# Reading a Binder's Grip on a DUF1795 Domain Protein

The surface covered here is a groove-like patch where a helix of the target lies beside its β-strands. The strands offer greasy side chains with charged ones among them, and the helix adds polar, aromatic and charged groups. The target is a DUF1795 domain-containing protein from Streptococcus, and the binder is a 91-residue minibinder made of helices.

Every structure and every outcome below was computed by a structure prediction model; nothing has been tested at the bench.

Target sequence: MMIKKFPSEAFPMFPSVKLEAEEDWLDWNLPGSILSLKKPKENAFTPNFLINIRTVAHNYDYDVYTAELKDYTEKLEGIKHLTNELQEVNGYQWKVEEYAYIDELSGPLAQFLAATFVESGNVKFMINFTGTVSLKEQAQNKDYLEIQNMFRSVKINA

Starting binder sequence: MSEPLRELLESVLAMMEEAIESGGDPGEVEAAIRALVDADERLEEYREKYGIPEAEIEEAREALRAQAALIREDPRSLKLAAVALEYYIEQ

Computed backbone of the complex, before any changes:
């Protein structure tokens, strides 16, 4: 009889992530997300910030990520690209992409995306952030800047 | 929105887009927007001249102030501010 467990040498624990957020960013119970935050608004789009960690194939890199993102974004109505660059934040290199589009239900939205990779044991993880705000008549410009600040405060322990 | 207001907002957008393309100073863009919206007599004279409903002028003033605030807080936001204004005009 052998004890089999998770985590294991073949499948170690996920990397840990922490960040600093303003007090009005509340935890959001969103299945499938590691850390989900929302900033409730009355009668308006709810700004949100999602952190996900998943395993990826060892040959999954920034080019594969960028290609998948391009396939997704080119189908968006009214797509307008803003930022597409690599940024170094607290010891990790992140692919940052920002764009805006028109959502059928919510109207114009701006999205902030960032992805990095972490290896631990024989496993490669992708950590990605997705921030979303509305650009409608009450542009959520302050909330968008707060999303960028939360991202820049990120610390990872692998 | 009223056609004269749309034309005014389109001229603001054109100024922002020129600065983006030419590498112009986002601070000058912010200041120009501020001069337009904070000097009540400019928009009020425009409103009176073209008979624009006061609610439309105040909504546009608020929208422009939001874009100026974004640029002031982080000048790298000039492109997002321009996109936000473009969508506002298109509604």
């Amino acid at each position: 009889m052998m004890i089999k467990k998770f985590p294991s040498e073949a499948f170690p624990m996920f990397p840990s992530v922490k960040l600093e957020a303003e007090e009005d960013w509340l935890d959001w119970n969103l299945p499938g997300s590691i850390l989900s935050l929302k900033k409730p608004k009355e009668n308006a789009f709810t700004p949100n910030f999602l952190i996900n960690i998943r395993t990826v194939a060892h040959n999954y890199d920034y080019d594969v990520y960028t290609a998948e993102l391009k396939d997704y974004t080119e189908k968006l109505e009214g797509i307008k690209h803003l930022t597409n660059e690599l940024q170094e934040v607290n010891g990790y290199q992140w692919k940052v992409e920002e764009y805006a589009y028109i959502d059928e239900l919510s109207g114009p939205l701006a999205q902030f995306l960032a992805a990095t990779f972490v290896e631990s044991g024989n496993v490669k993880f992708m950590i990605n952030f997705t921030g979303t705000v509305s650009l409608k008549e009450q542009a959520q410009n302050k909330d968008y800047l707060e999303i960028q600040n939360m991202f820049r405060s990120v610390k990872i322990n692998a | 929105m009223s056609e004269p207001l749309r034309e005014l907002l389109e001229s603001v957008l054109a100024m922002m887009e020129e600065a983006i393309e030419s590498g112009g100073d986002p601070g000058e863009v912010e200041a120009a927007i501020r001069a337009l919206v904070d000097a009540d007599e400019r928009l009020e004279e425009y409103r009176e001249k073209y008979g624009i409903p006061e609610a439309e002028i105040e909504e546009a003033r608020e929208a422009l102030r939001a874009q100026a605030a974004l640029i002031r807080e982080d000048p790298r936001s000039l492109k997002l501010a321009a996109v936000a204004l473009e969508y506002y005009i298109e509604q």

In the starting model, helices 4 and 5 of the binder do the work. Binder L70 and E73 lie against target L145, and binder L80 sits among target L82, L135 and Y144. Binder Y87 reaches target I102 and P108, while binder E86 pairs with target K80. Each mutant below is built on the current lead, which at first is this starting design.

## D74P, L80D, Y87M and Y88F

Is the mutant carrying D74P, L80D, Y87M and Y88F predicted to strengthen or weaken binding to the target?

Result: Predicted to weaken it, so the starting design stays the current lead. L80 packs on target L82, L135 and Y144, and Y87 covers a wide patch including target K80, I102 and P108. D74 and Y88 contribute little. The model places the mutant too uncertainly to read new contacts. One likely problem is L80D, which puts a negative charge in a greasy pocket, but the four substitutions can't be separated.

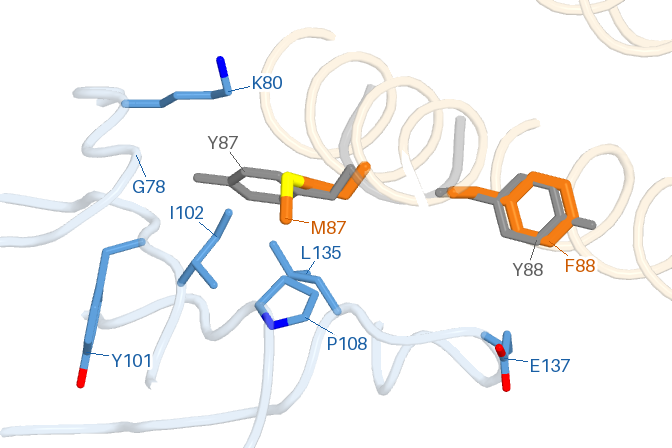
Binder substitutions Y87M and Y88F laid onto the earlier design's pose, with old side chains in gray, new ones in orange and target residues such as K80, I102, P108 and L135 in blue. Each close-up shows one of several predicted models, with close polar atoms joined by dashes; a bond that most other predictions lack is treated as absent in the text.

## R76K, S77N, K79R and L80Y

Does combining R76K, S77N, K79R and L80Y give the target a stronger partner than the current lead?

Result: Yes, a stronger partner by prediction, and all four substitutions are carried forward. R76 sat near target R152, like charge facing like; K76 instead forms a salt bridge with target E85. N77 gains an H-bond to target Q148, and R79 still packs on target L82. Y80 keeps its predecessor's greasy contacts and adds target A110 and N141, the latter with an H-bond. A plausible reason is that tyrosine suits a pocket with both greasy and polar edges, though the gain belongs to the set.

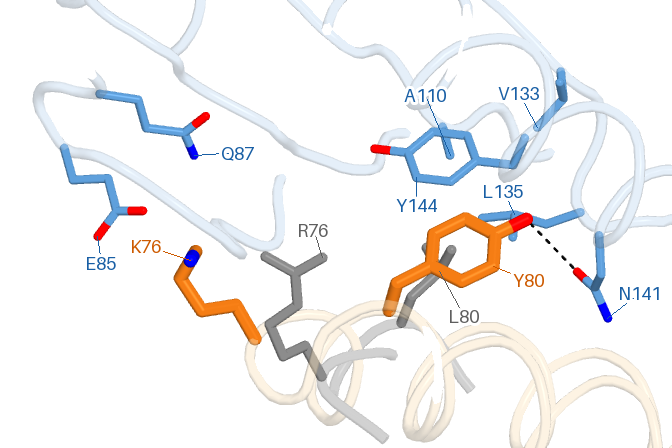
Binder substitutions L80Y and R76K beside target E85, A110, L135, N141 and Y144.

## E73R, K76F, Y87L and Q91R

Would a mutant with E73R, K76F, Y87L and Q91R outcompete the current lead for the target?

Result: No, plausibly it would lose, and by a large predicted margin; the lead is unchanged. E73 has a salt bridge with target R152, and R73 brings a second positive charge there instead. F76 still packs on target E85 but cannot pair with its charge. L87 keeps the contacts with target P108 and L135, while R91 loses an H-bond to the backbone of target K136. Lost charge pairing is the likeliest common thread, with no single culprit shown.

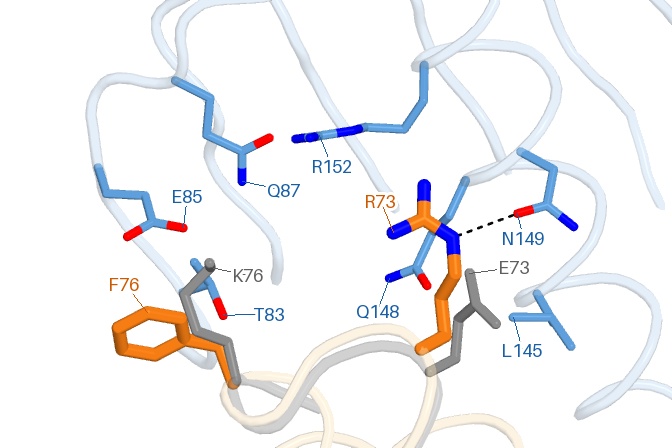
Binder substitutions E73R and K76F near target E85, L145, N149 and R152.

## Q67L

Would Q67L strengthen how the binder grips the target?

Result: Yes, it is predicted to strengthen binding, and L67 joins the current lead. On helix 4, Q67 makes an H-bond to target Q138. L67 gives that up and packs on target N141 instead, while the backbone H-bond from binder A84 to target Q138 also disappears. With H-bonds lost and the prediction still improved, the inference is that a greasy side chain is worth more here than a polar one.

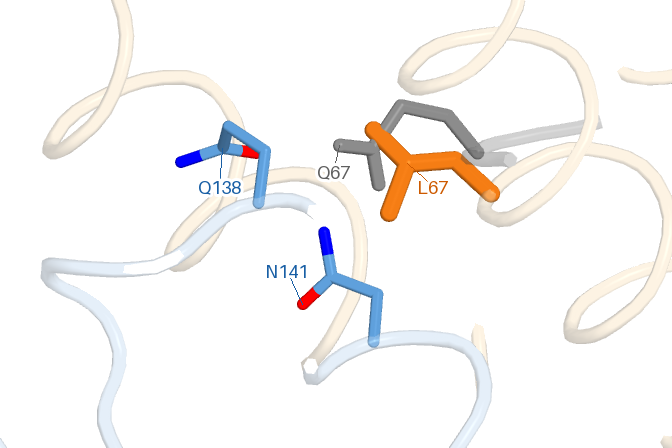
Binder substitution Q67L beside target Q138 and N141.

## S22R

Is the S22R mutant predicted to strengthen or weaken binding to the target?

Result: Neither; predicted binding stays about the same, and S22 is kept. This residue is on helix 1, where neither the serine nor the arginine has a steady contact with the target. An added charge that meets nothing would be expected to change little.

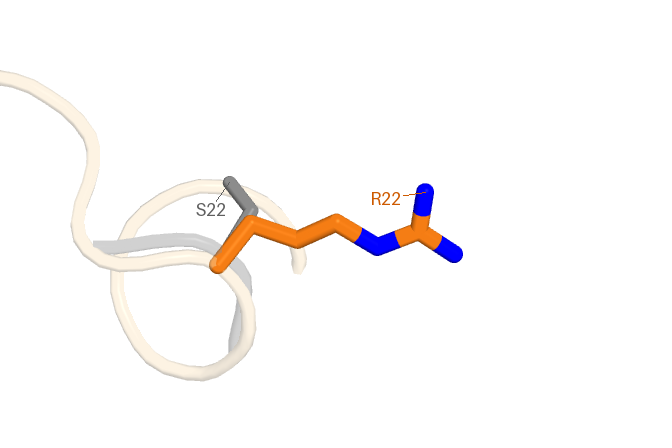
Binder substitution S22R, with no target residue close enough to be drawn.

## L70I, K76Q, R79H and Q91F

Does the mutant with L70I, K76Q, R79H and Q91F give the target a stronger partner than the current lead?

Result: No, a weaker one by prediction, so none of the four is kept. I70 still packs on target N141 but loses target L145. Q76 shifts to target T83, and the salt bridge with target E85 goes. H79 keeps target L82, and F91 swaps its H-bond for packing on target P108 and K136. The salt bridge between binder E73 and target R152 is lost too. Neutral glutamine can't replace lysine's charge, which may be part of the cost.

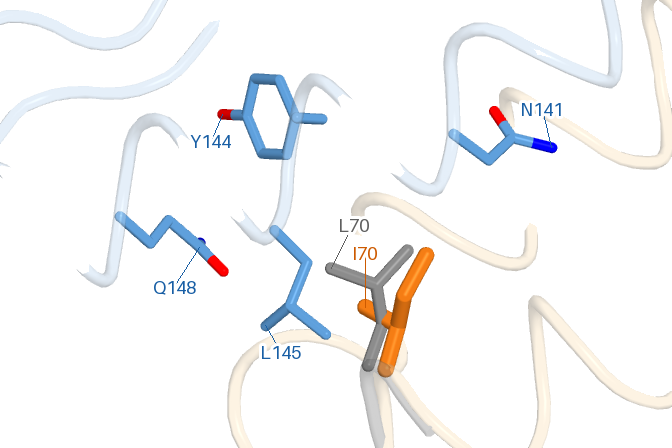
Binder substitution L70I near target N141, Y144, L145 and Q148.

## K49E

Would the K49E mutant outcompete the current lead for the target?

Result: No, plausibly it would lose, with a large predicted drop; K49 stays. The lysine is on helix 3 and has no steady contact with the target, and the mutant's own pose is too uncertain to interpret. The substitution reverses a charge, but the contacts do not explain why that should matter so much.

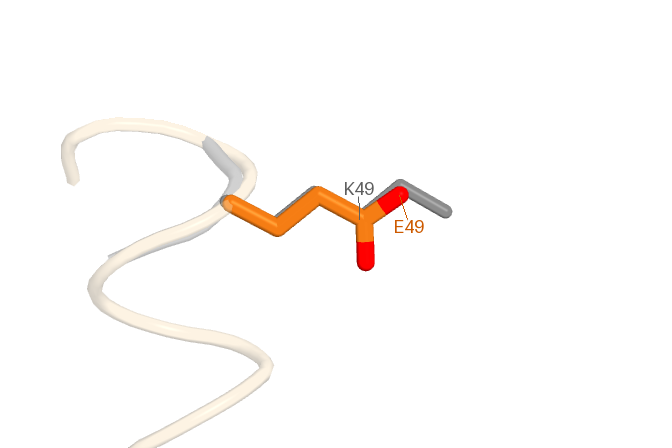
Binder substitution K49E laid onto the earlier design's pose, with no target residue close enough to be drawn.

## K76V

Would K76V strengthen how the binder grips the target?

Result: No, it is predicted to weaken the grip, and K76 remains in the lead. K76 packs on target E85 and forms a salt bridge with it. V76 only grazes target T83 and E85, and leaves binder D74 near target E85 with like charges facing. As a lone substitution, this ties the loss to position 76: a short, greasy side chain can't answer the acid's charge.

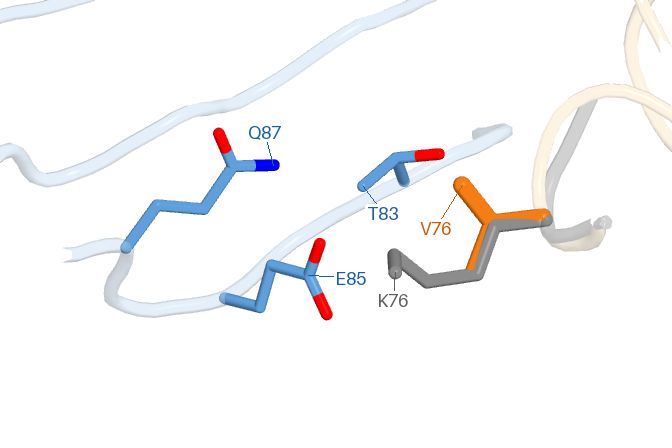
Binder substitution K76V beside target T83, E85 and Q87.

## E10R, A66G, A69D and A84S

Is the mutant with E10R, A66G, A69D and A84S predicted to strengthen or weaken binding to the target?

Result: Predicted to strengthen it, and all four substitutions enter the current lead. R10 on helix 1 stays away from the target, as E10 did. G66 and D69 give up only slight contacts, with target N141 and L145. S84 is the visible gain, with H-bonds to target Q138 and N141 where alanine made only loose contact. A small polar group plausibly suits these polar neighbors, though the credit is shared. L67 loses its packing on target N141 here.

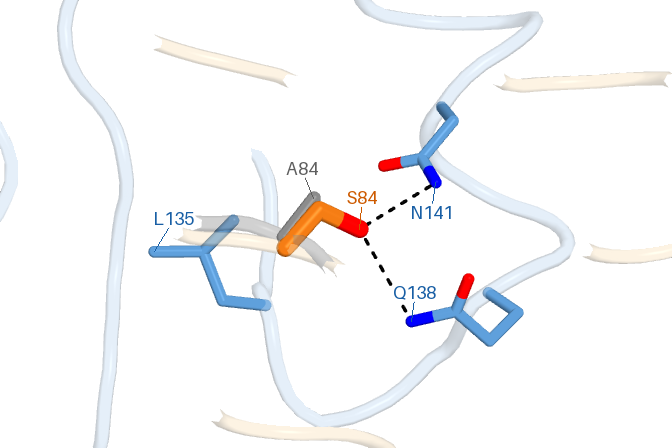
Binder substitution A84S beside target L135, Q138 and N141.

## Q91D

Does Q91D give the target a stronger partner than the current lead?

Result: No, an equivalent one by prediction, so Q91 is retained. At the binder's tail end, Q91 makes an H-bond to the backbone of target K136, while D91 only brushes that residue. The contact seems to add little, perhaps because the tail is at the edge of the interface.

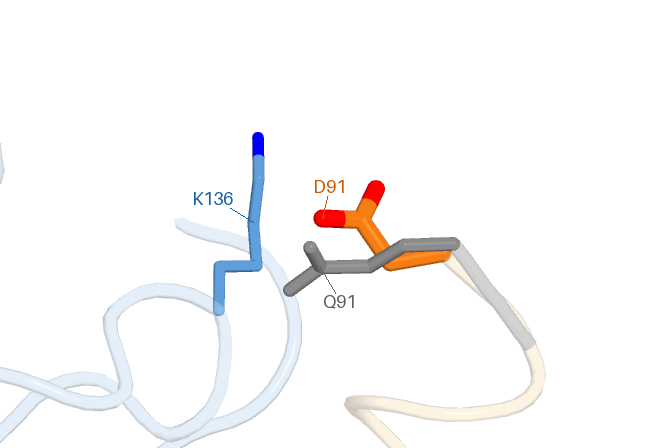
Binder substitution Q91D beside target K136.

## E73R, K76E, S84M and Y88R

Would a mutant with E73R, K76E, S84M and Y88R outcompete the current lead for the target?

Result: No, plausibly it would lose heavily, and the lead stands. E73 pairs with target R152 and K76 with target E85; both substitutions reverse the charge, so like would face like. S84 has H-bonds to target Q138 and N141, and Y88 packs on target Q138. The mutant's pose is not reliable enough to show what replaces them. The double charge reversal is a reasonable suspect, not an isolated one.

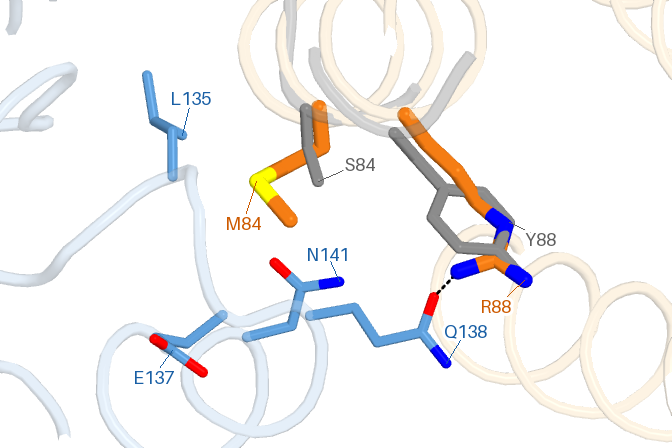
Binder substitutions S84M and Y88R near target L135, E137, Q138 and N141.

## L70H

Would L70H strengthen how the binder grips the target?

Result: No, it is predicted to weaken the grip severely, so L70 stays. L70, on helix 4, packs on target N141 and L145. H70 keeps both, adds target Y144 and makes an H-bond to the backbone of target N141. The contact list therefore doesn't explain the loss. Histidine is more polar than leucine, which may suit this greasy spot poorly.

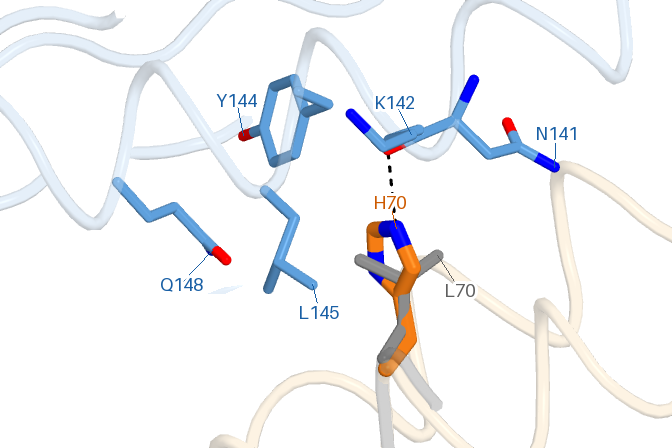
Binder substitution L70H near target N141, Y144, L145 and Q148.

## E73S, N77G, V83A and Y87G

Is the mutant with E73S, N77G, V83A and Y87G predicted to strengthen or weaken binding to the target?

Result: Predicted to weaken it, by a wide margin; nothing is carried forward. The lead uses E73 for target R152, N77 for an H-bond to target Q148, V83 for packing on target K80, and Y87 for target P108 and L135. All four replacements are smaller, and the resulting pose is unreliable. Losing so much side chain at once probably hurts, but the shares are unknown.

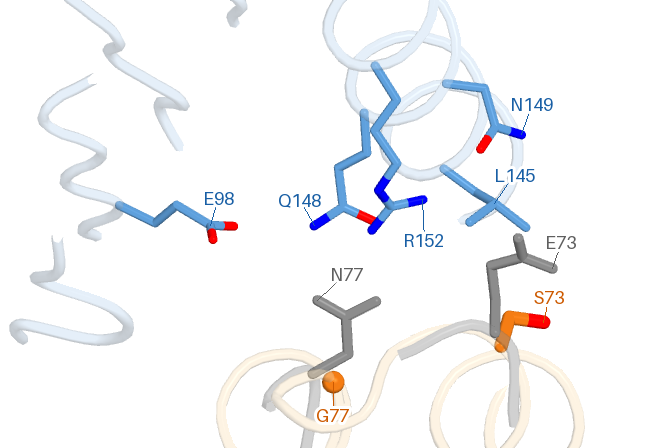
Binder substitutions E73S and N77G laid onto the earlier design's pose, near target L145, Q148, N149 and R152.

## Y88Q

Does Y88Q give the target a stronger partner than the current lead?

Result: No, a weaker one by prediction, and Y88 is kept. Both Y88 and Q88 pack on target Q138. Elsewhere, binder L67 regains target N141, but the backbone H-bond from S84 to target Q138 and the H-bond from Q91 to target K136 vanish. Since this substitution stands alone, the aromatic ring itself appears useful, perhaps for its broad surface.

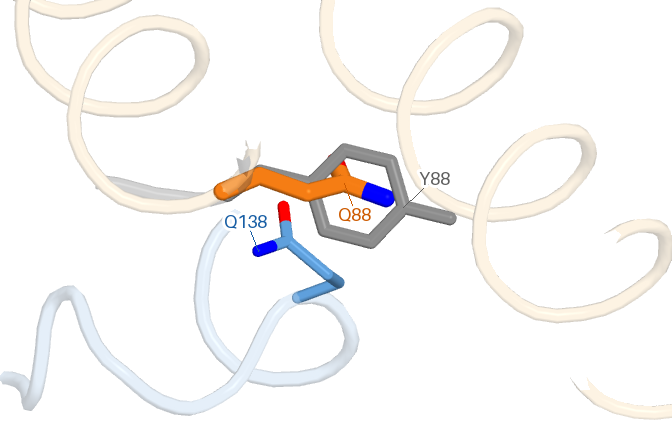
Binder substitution Y88Q beside target Q138.

## L67E, D74Y, S84R and Q91L

Would a mutant with L67E, D74Y, S84R and Q91L outcompete the current lead for the target?

Result: No, plausibly it would lose by a large margin, and the lead is unchanged. E67 touches target Q138 and N141 as lightly as L67 did. Y74 trades a salt bridge with target R152 for packing there and an H-bond to target N149. R84 finds the backbone of target S134 and E137, but S84's H-bonds go, and binder Y80 loses target N141. The bulk of arginine may disturb its neighbors, though the substitutions come together.

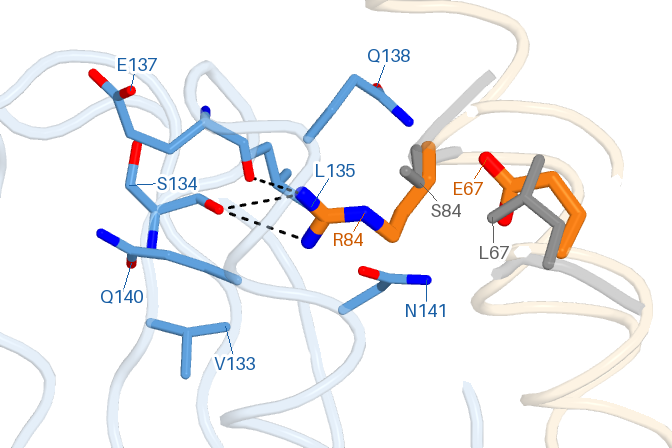
Binder substitutions S84R and L67E near target S134, L135, E137, Q138 and N141.

## D74E, S84R, E86D and Q91D

Would D74E, S84R, E86D and Q91D together strengthen how the binder grips the target?

Result: No, they are predicted to weaken the grip greatly, and all four are dropped. E74 keeps the charge of D74 but barely reaches target R152. D86 holds the salt bridge with target K80, and D91 loses target K136. R84 again contacts the backbone of target S134 and E137 while Y80 loses target N141. Arginine's size at 84 is again a plausible cause, still not isolated.

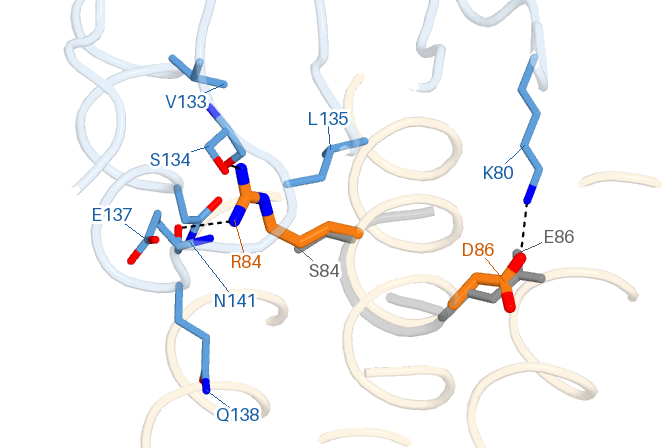
Binder substitutions S84R and E86D near target K80, S134, E137, Q138 and N141.

## A63V, L70I, E73T and Y80S

Is the mutant with A63V, L70I, E73T and Y80S predicted to strengthen or weaken binding to the target?

Result: Predicted to weaken it, strongly, so the current lead holds. A63 packs on target Q138, L70 on target N141 and L145, and E73 pairs with target R152. Y80 fills the space among target L82, A110, L135 and Y144, with an H-bond to target N141. The new pose is unreliable. Serine is far smaller than tyrosine and would likely leave that space poorly filled, but three other changes accompany it.

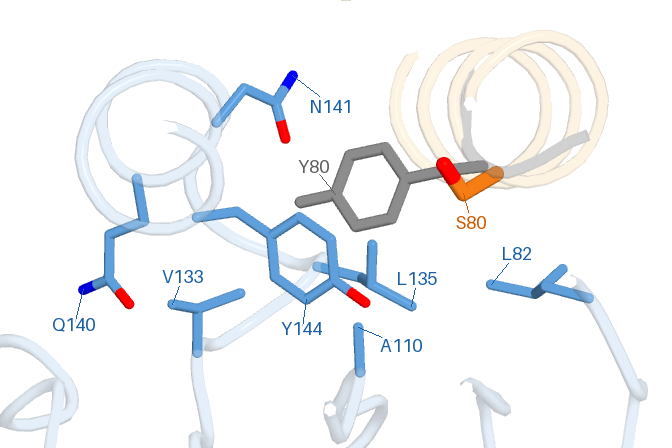
Binder substitution Y80S laid onto the earlier design's pose, near target L82, A110, L135, N141 and Y144.

## The final design

The overall best is the lead formed with E10R, A66G, A69D and A84S, which also carries R76K, S77N, K79R, L80Y and Q67L. It is predicted to be far better than the starting design.

Final binder sequence: MSEPLRELLRSVLAMMEEAIESGGDPGEVEAAIRALVDADERLEEYREKYGIPEAEIEEAREALRGLADLIREDPKNLRYAAVSLEYYIEQ

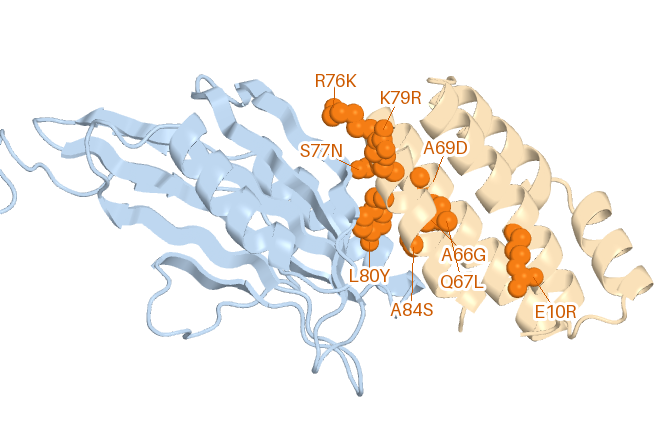
The whole final complex, with the target in pale blue, the binder in pale orange and the side chains that differ from the start as orange spheres.

## What this target wants from a binder

The predictions favor a charge-matched, well-filled interface on helices 4 and 5. The clearest lesson is at 76: a lysine facing target E85. Valine alone weakens the prediction, and mutants with phenylalanine, glutamine or glutamate there also fall back.

Position 70 favors leucine against target N141 and L145; histidine alone is costly, and isoleucine appears only in losing sets. Position 88 favors tyrosine over glutamine. Position 67 favored leucine over glutamine when tested alone, though its contact in the final model is slight.

Other preferences are less certain because the substitutions came in groups. Position 80 seems to want a large aromatic side chain with a polar group, and aspartate or serine there appears only in losing sets. Position 73 seems to want an acid for target R152, and 84 a small polar residue rather than arginine or methionine. Tyrosine at 87 is also best left in place.

Positions 22 and 91 look tolerant of the single changes tried. Distance from the target is no guarantee of safety, though: K49E is predicted to be very costly without any contact to explain it. Above all, avoid reversing charges opposite target E85 and R152, or shrinking several contact residues at once.